Variants of a minibinder against a Fido domain-containing protein

The target was a Fido domain-containing protein from Actinomycetota: MADIFGWLEKTSMHPLVASCIFHFEFEFCHPFSDGNGRTGRLWHTLLLSKWRPALAWLPIESTIRQRQAGYYEALAKSDAIGSSERFVEFMLDVIRNSILPFSKPANEKELTRARALDFFRERGDGSISRLAEHLGCSKRSAERIVAGLKEEGSLARRGSARSGIWIVHEN

The starting binder was: MSEESRRERIIEEIIDVLPSYDPSELLHAFKKAFYEDIERIRERIERAIEEGEEDSEEYIQDVEIYADFLERLAYLRKNRPEVFN

Structure prediction before any mutation:
Amino acid sequence: MADIFGWLEKTSMHPLVASCIFHFEFEFCHPFSDGNGRTGRLWHTLLLSKWRPALAWLPIESTIRQRQAGYYEALAKSDAIGSSERFVEFMLDVIRNSILPFSKPANEKELTRARALDFFRERGDGSISRLAEHLGCSKRSAERIVAGLKEEGSLARRGSARSGIWIVHEN
Amino acid sequence: MSEESRRERIIEEIIDVLPSYDPSELLHAFKKAFYEDIERIRERIERAIEEGEEDSEEYIQDVEIYADFLERLAYLRKNRPEVFN
């Protein structure tokens, strides 16, 4: 018990992955203590809420119960192979399915496009990684946004690959 | 596709949804959805009692989910009151 809390405090893993591993270790270490896994699920939502407060309200319990056979199968398979990988994959899918209904509509993508152009207009020496931080998105998403802006001609890279700057074109 | 590549894709999908909201807007949307789920489950439980279906798997499952939600509310009220605003 104390070892998994110590590990959690020191880990460099993404909070989503770490929370899933913690959930597995909690359920594995305490098969007699909660009868149906309620405490482990509560702790999982607590960890998610430390990363993102809104996730305190995420109804993962409902999603897990709708897929109850899969939940116990993932626990059993992970225990049998001595690795949390199957359980982590199952739980990440649960979290994704609980969040996807809140995806923004297409007009929010247009606002994100405008914010990206403003970023490079002000920071021609900026990077795609810094853009991702500015937008609060993954690097892969920032790469897709930049590629789209380049394809339409709104954004260009000038100079060498290492010393170039970003130029915003006002169409 | 490897499990690590699939894992990374799922994480990216989750991450890409979260920052498209103002933090207060996201919290409000999730909180609203949570209370709507509680109300739907309560109504199903009440209907099952009225119809004498308390032995059904559906009723037993609904009662367990409802208990999970109540336990989470009790915890949040005690330890995370800021998420109610």

All structures and binding outcomes here were computed, and none was measured.

The first step was F69Y, in the binder's third helix, where F69 lay against target P59 and E61. Following this mutation, the predicted complex was more stable, and the variant became the parent sequence. The tyrosine kept both contacts and added hydrogen bonds to the backbone and side chain of target S62. Its hydroxyl probably explained the gain, reaching a polar partner at no cost to the ring's packing.

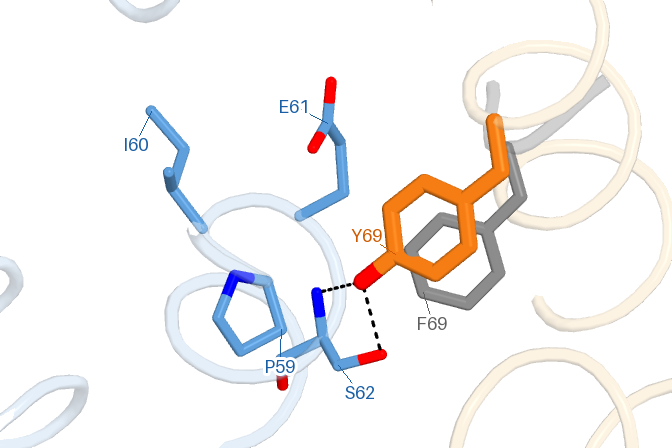
F69Y, with the old side chain gray, the new one orange, and target P59, I60, E61 and S62 blue. Here and below, any dashes link polar atoms that lie close in one sampled model; some don't hold up in repeat predictions, and the text doesn't count them.

The next step combined K31R, Y75E and L76A. Binder K31 had touched target W57, Y75 had met L46, and L76 had covered A56 and W57. Should these mutations be adopted, the target would be held far more weakly, by the prediction, so they were dropped. The binder could not be placed reliably, leaving no contacts to read. Lost hydrophobic packing along the third helix was a plausible cause, though no mutation was tested alone.

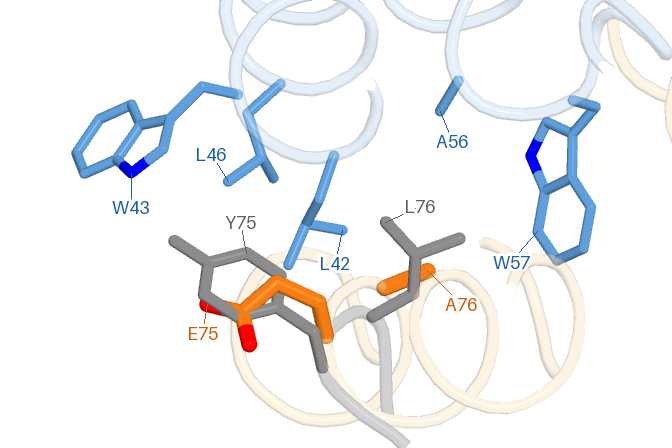
L76A and Y75E near target L42, W43, L46, A56 and W57.

I11Q and V83A followed. In the binder's first helix, I11 rested on target L16 and L92, while V83, in its closing loop, contacted A56 and W57 and made a backbone hydrogen bond to W57. When the pair was modeled, the complex was greatly destabilized, and the parent sequence stayed. Q11 touched target V17 in place of the leucines, and A83 kept W57 but lost A56. A polar amide beside leucines and a smaller loop side chain could each have been costly.

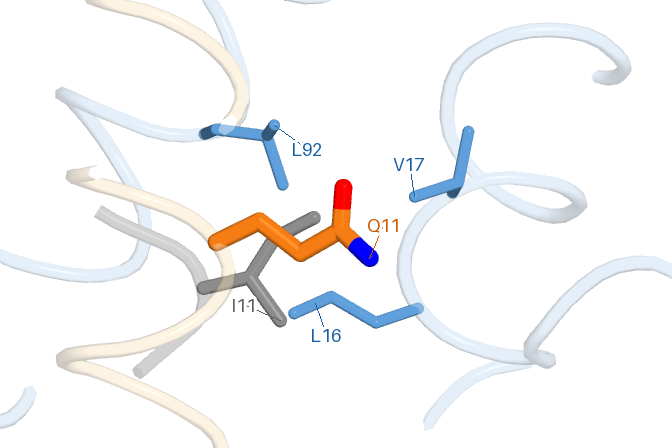
I11Q with target L16, V17 and L92.

V17N came with two mutations in the second helix, L27V and F30I. Binder V17 had touched target I99 and F102, L27 had touched A54, and F30 had spanned A54, L55, I99 and F102. With these changes, the binder was expected to bind less avidly, and none was kept. N17 traded its nonpolar contacts for a hydrogen bond to target S103, V27 still met A54, and I30 reached A54, W57 and F102. Thinner packing around target I99 may have contributed.

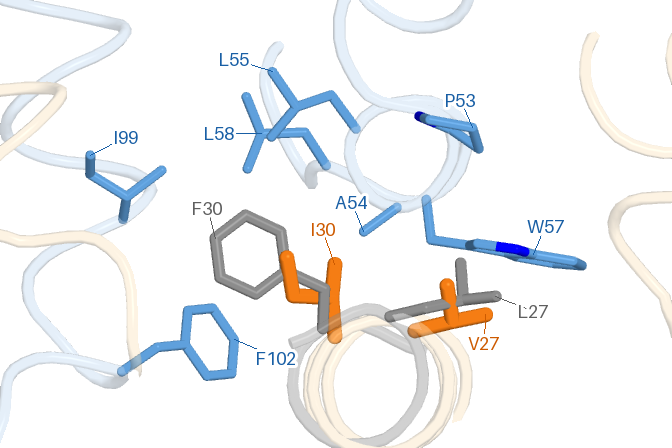
F30I and L27V around target A54, L55, W57, I99 and F102.

In the step pairing E13R with L73Y, the binder's E13 had formed a salt bridge with target R96, and its L73 had leaned on W57. Following the mutations, the computed complex was less stable, and both were set aside. Y73 still touched the tryptophan, but R13 put a positive charge beside target R96. Turning attraction into repulsion seemed the likelier cause, although the two mutations were not separated.

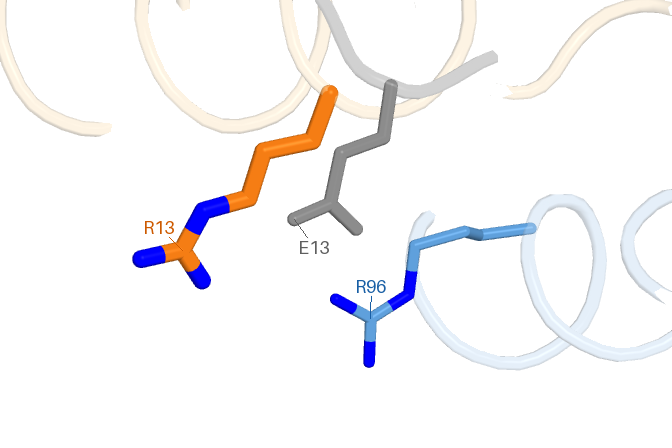
E13R beside target R96.

K31R was then tried with D68A. Binder K31 lay on target W57, while D68, in the third helix, formed salt bridges with target R38 and R41 but sat near the like-charged E61. The prediction was that, should both be adopted, the target would be held more tightly, and they entered the parent sequence. R31 stayed on W57, and A68 touched target R38 and E61. Binder E71 gained a salt bridge to R38, while binder R72 lost one to E61. Relief of repulsion may have outweighed the lost bridges, but a contribution from R31 could not be excluded.

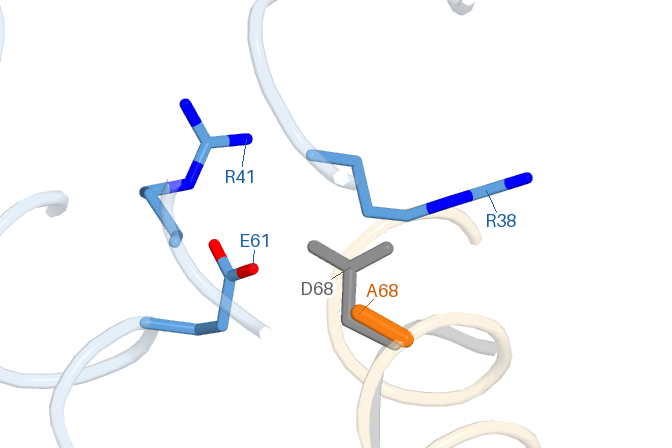
D68A among target R38, R41 and E61.

Next came D16H, P19N and F30M. In the first helix, D16 had hydrogen-bonded to target S138 and S141 and paired with R144, and P19 had no lasting partner. F30 occupied the target's patch around A54 and F102. When these were modeled, the complex was stabilized, and all three were carried forward. H16 made no persistent contact, N19 hydrogen-bonded to target R52, and M30 gave up I99 while adding W57 and L58. The new hydrogen bond or the flexible methionine could have helped, but the credit could not be divided.

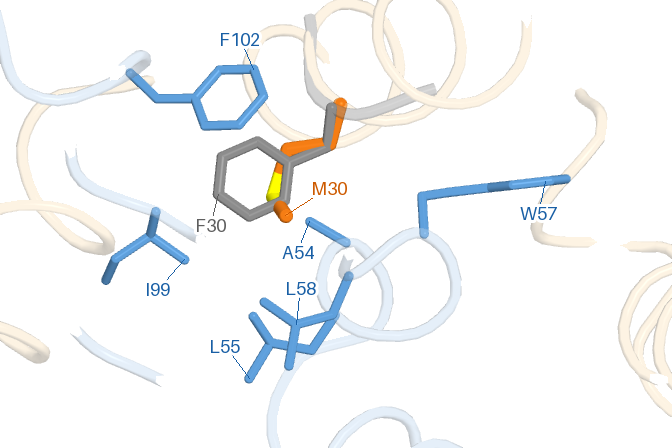
F30M against target A54, L55, W57, L58, I99 and F102.

I14W and L26Y altered two nonpolar sites: binder I14 sat among target L16, I95, R96 and I99, and L26, in the second helix, touched A54 and F102. With both mutations, the modeled binder bound less avidly, so the parent sequence stood. The rings kept those partners and W14 added target L55, yet binder I11, E13 and V17 each lost some packing. The bulky tryptophan may have kept its helix from seating closely.

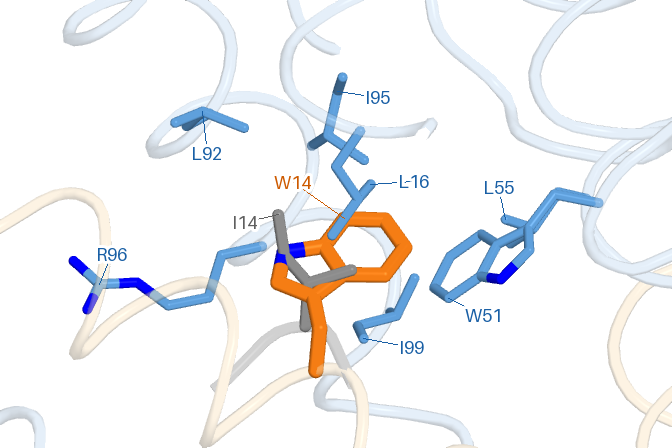
I14W amid target L16, L55, I95, R96 and I99.

R44I replaced a second-helix arginine that lay near the target's own R65. Following this mutation, the predicted complex was about equally stable, and it was not retained. I44 had no regular contact with the target, which suggested that the repulsion it removed had mattered little.

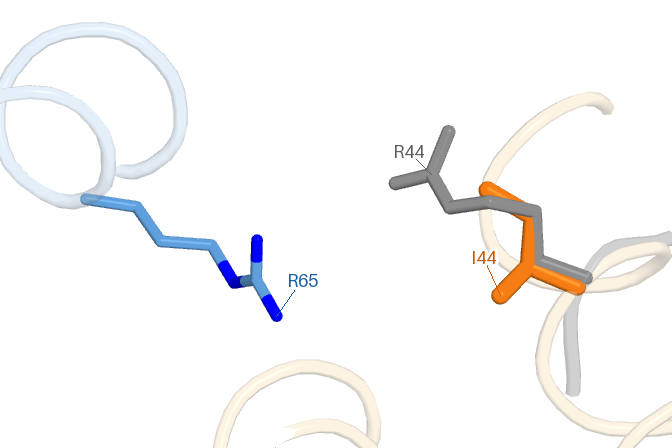
R44I and target R65.

Y35L changed a second-helix residue resting on target W57. Should it be adopted, the target would be expected to be held about as tightly, and the parent sequence was left alone. The leucine only grazed W57, so this contact seemed dispensable, perhaps because several other binder residues surrounded that ring.

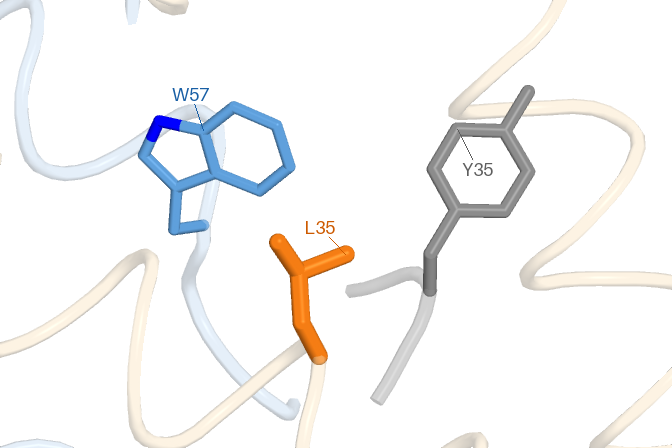
Y35L next to target W57.

Another step joined E3L, R7I and M30L. Early in the first helix, E3 sat near the acidic target residues E85 and E89, and R7 touched L92. M30 spanned target A54, L55, W57, L58 and F102. When the set was modeled, the complex was essentially unaffected, and it was not taken up. L3 lay against target E85 and E89, I7 met E89, and L30 kept only A54 and F102. Gains along the first helix may have offset the leucine's shorter reach.

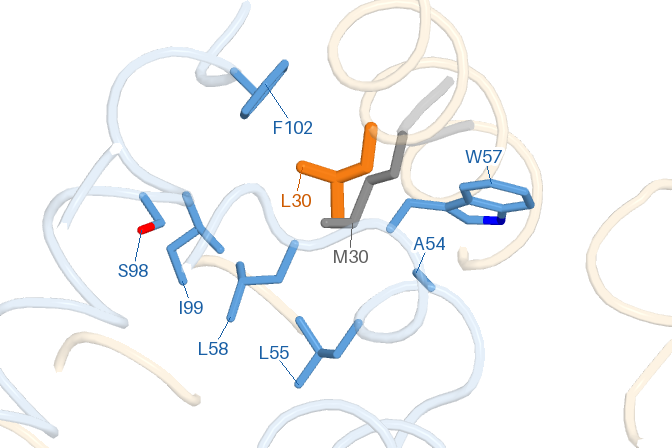
M30L with target A54, L55, W57, L58 and F102.

F84W enlarged a residue of the binder's closing loop that touched target W57. With it, the binder was predicted to bind much as before, and F84 stayed. W84 met the same tryptophan and binder V83 picked up target P53, but the larger ring itself found no new partner, which probably explained the tie.

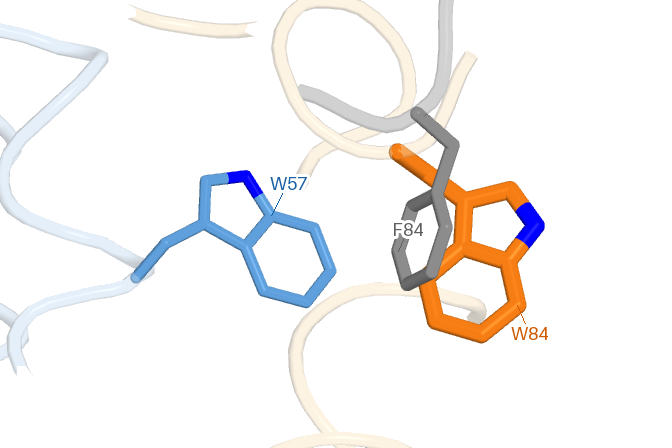
F84W alongside target W57.

R7M, L27F and E71D were made together. Binder R7 had touched target L92, L27 had met P53 and A54, and E71 had paired with R38 while contacting L42. Following these mutations, computed stability was about the same, and the parent sequence remained. M7 added target E85, V88 and E89, F27 added W57, and D71 kept the salt bridge but left L42. Binder V83 also lost its backbone hydrogen bond to W57, so gains and losses may have cancelled.

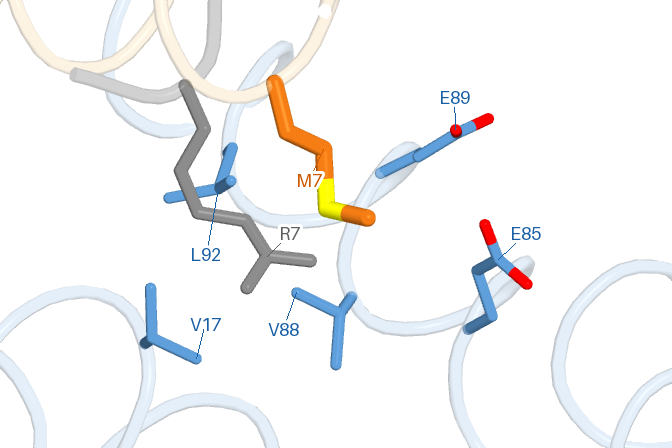
R7M near target E85, V88, E89 and L92.

R7I and M30L were also combined with F84M. Binder R7 had rested on target L92, M30 on the patch around A54 and F102, and F84 on W57. Were these adopted, the target would be held about equally tightly in the model, and they were passed over. I7 touched target E89 and L92, L30 again kept only A54 and F102, and M84 stayed on W57. These sites appeared to tolerate some variety in nonpolar shape.

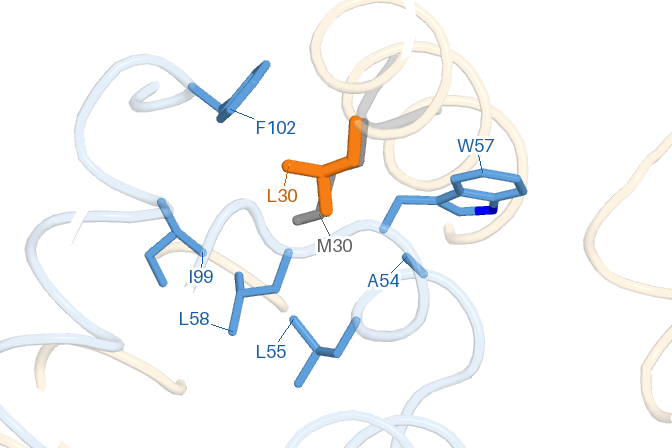
M30L facing target A54, L55, W57, L58, I99 and F102.

L27M changed the second-helix leucine lying on target P53 and A54. When it was modeled, the stability of the complex hardly moved, and L27 was kept. The methionine also reached target W57, and binder E64 gained a hydrogen bond to target N36. The contacts did not explain why no benefit followed.

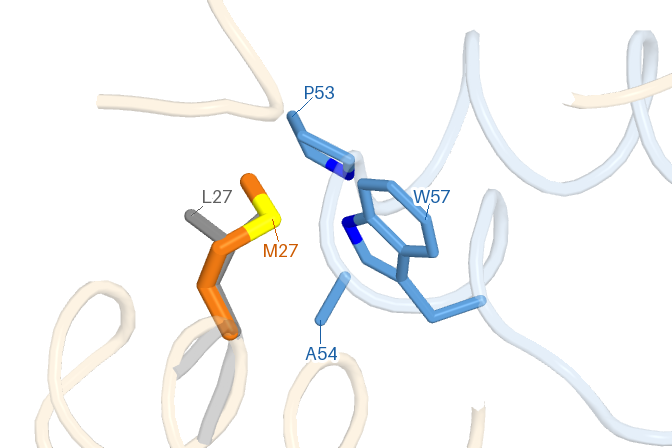
L27M with target P53, A54 and W57, the old binder laid onto the new pose.

The best design carried D16H, P19N, F30M, K31R, D68A and F69Y. It had a confidently modeled interface and was predicted to bind far better than the start: MSEESRRERIIEEIIHVLNSYDPSELLHAMRKAFYEDIERIRERIERAIEEGEEDSEEYIQDVEIYAAYLERLAYLRKNRPEVFN

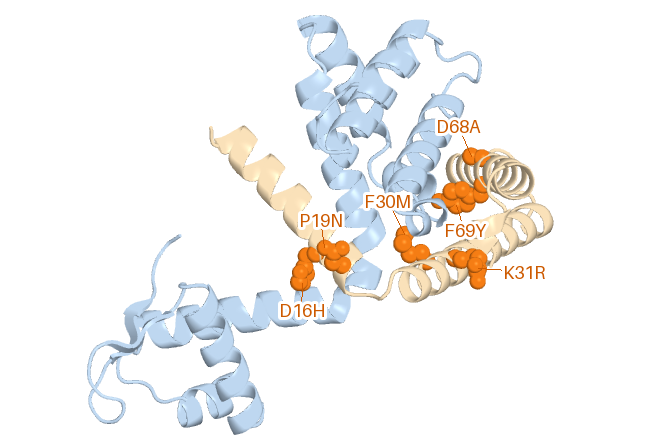
The whole final complex, with the target pale blue, the binder pale orange, and side chains that differ from the start as orange spheres.

Overall, the predictions favored a broad nonpolar face on the binder. They preferred aliphatic residues at 11, 14 and 17 against target L16, L92 and I99, a hydrophobic residue such as methionine at 30 between target A54 and F102, and Y75, L76 and V83 over target L46, A56 and W57. Among polar contacts, the clearest preference was tyrosine at 69, bonding to target S62. The best design also had an acid at 13 facing target R96, asparagine at 19 and alanine at 68, though these were judged only in combinations. The predictions disfavored variants with polar residues at 11, 17 or 75, trimmed side chains at 76 or 83, a positive charge at 13, or large rings at 14 and 26, again without isolating any one. Extra contacts from binder positions 3, 7 and 27 brought no evident predicted gain.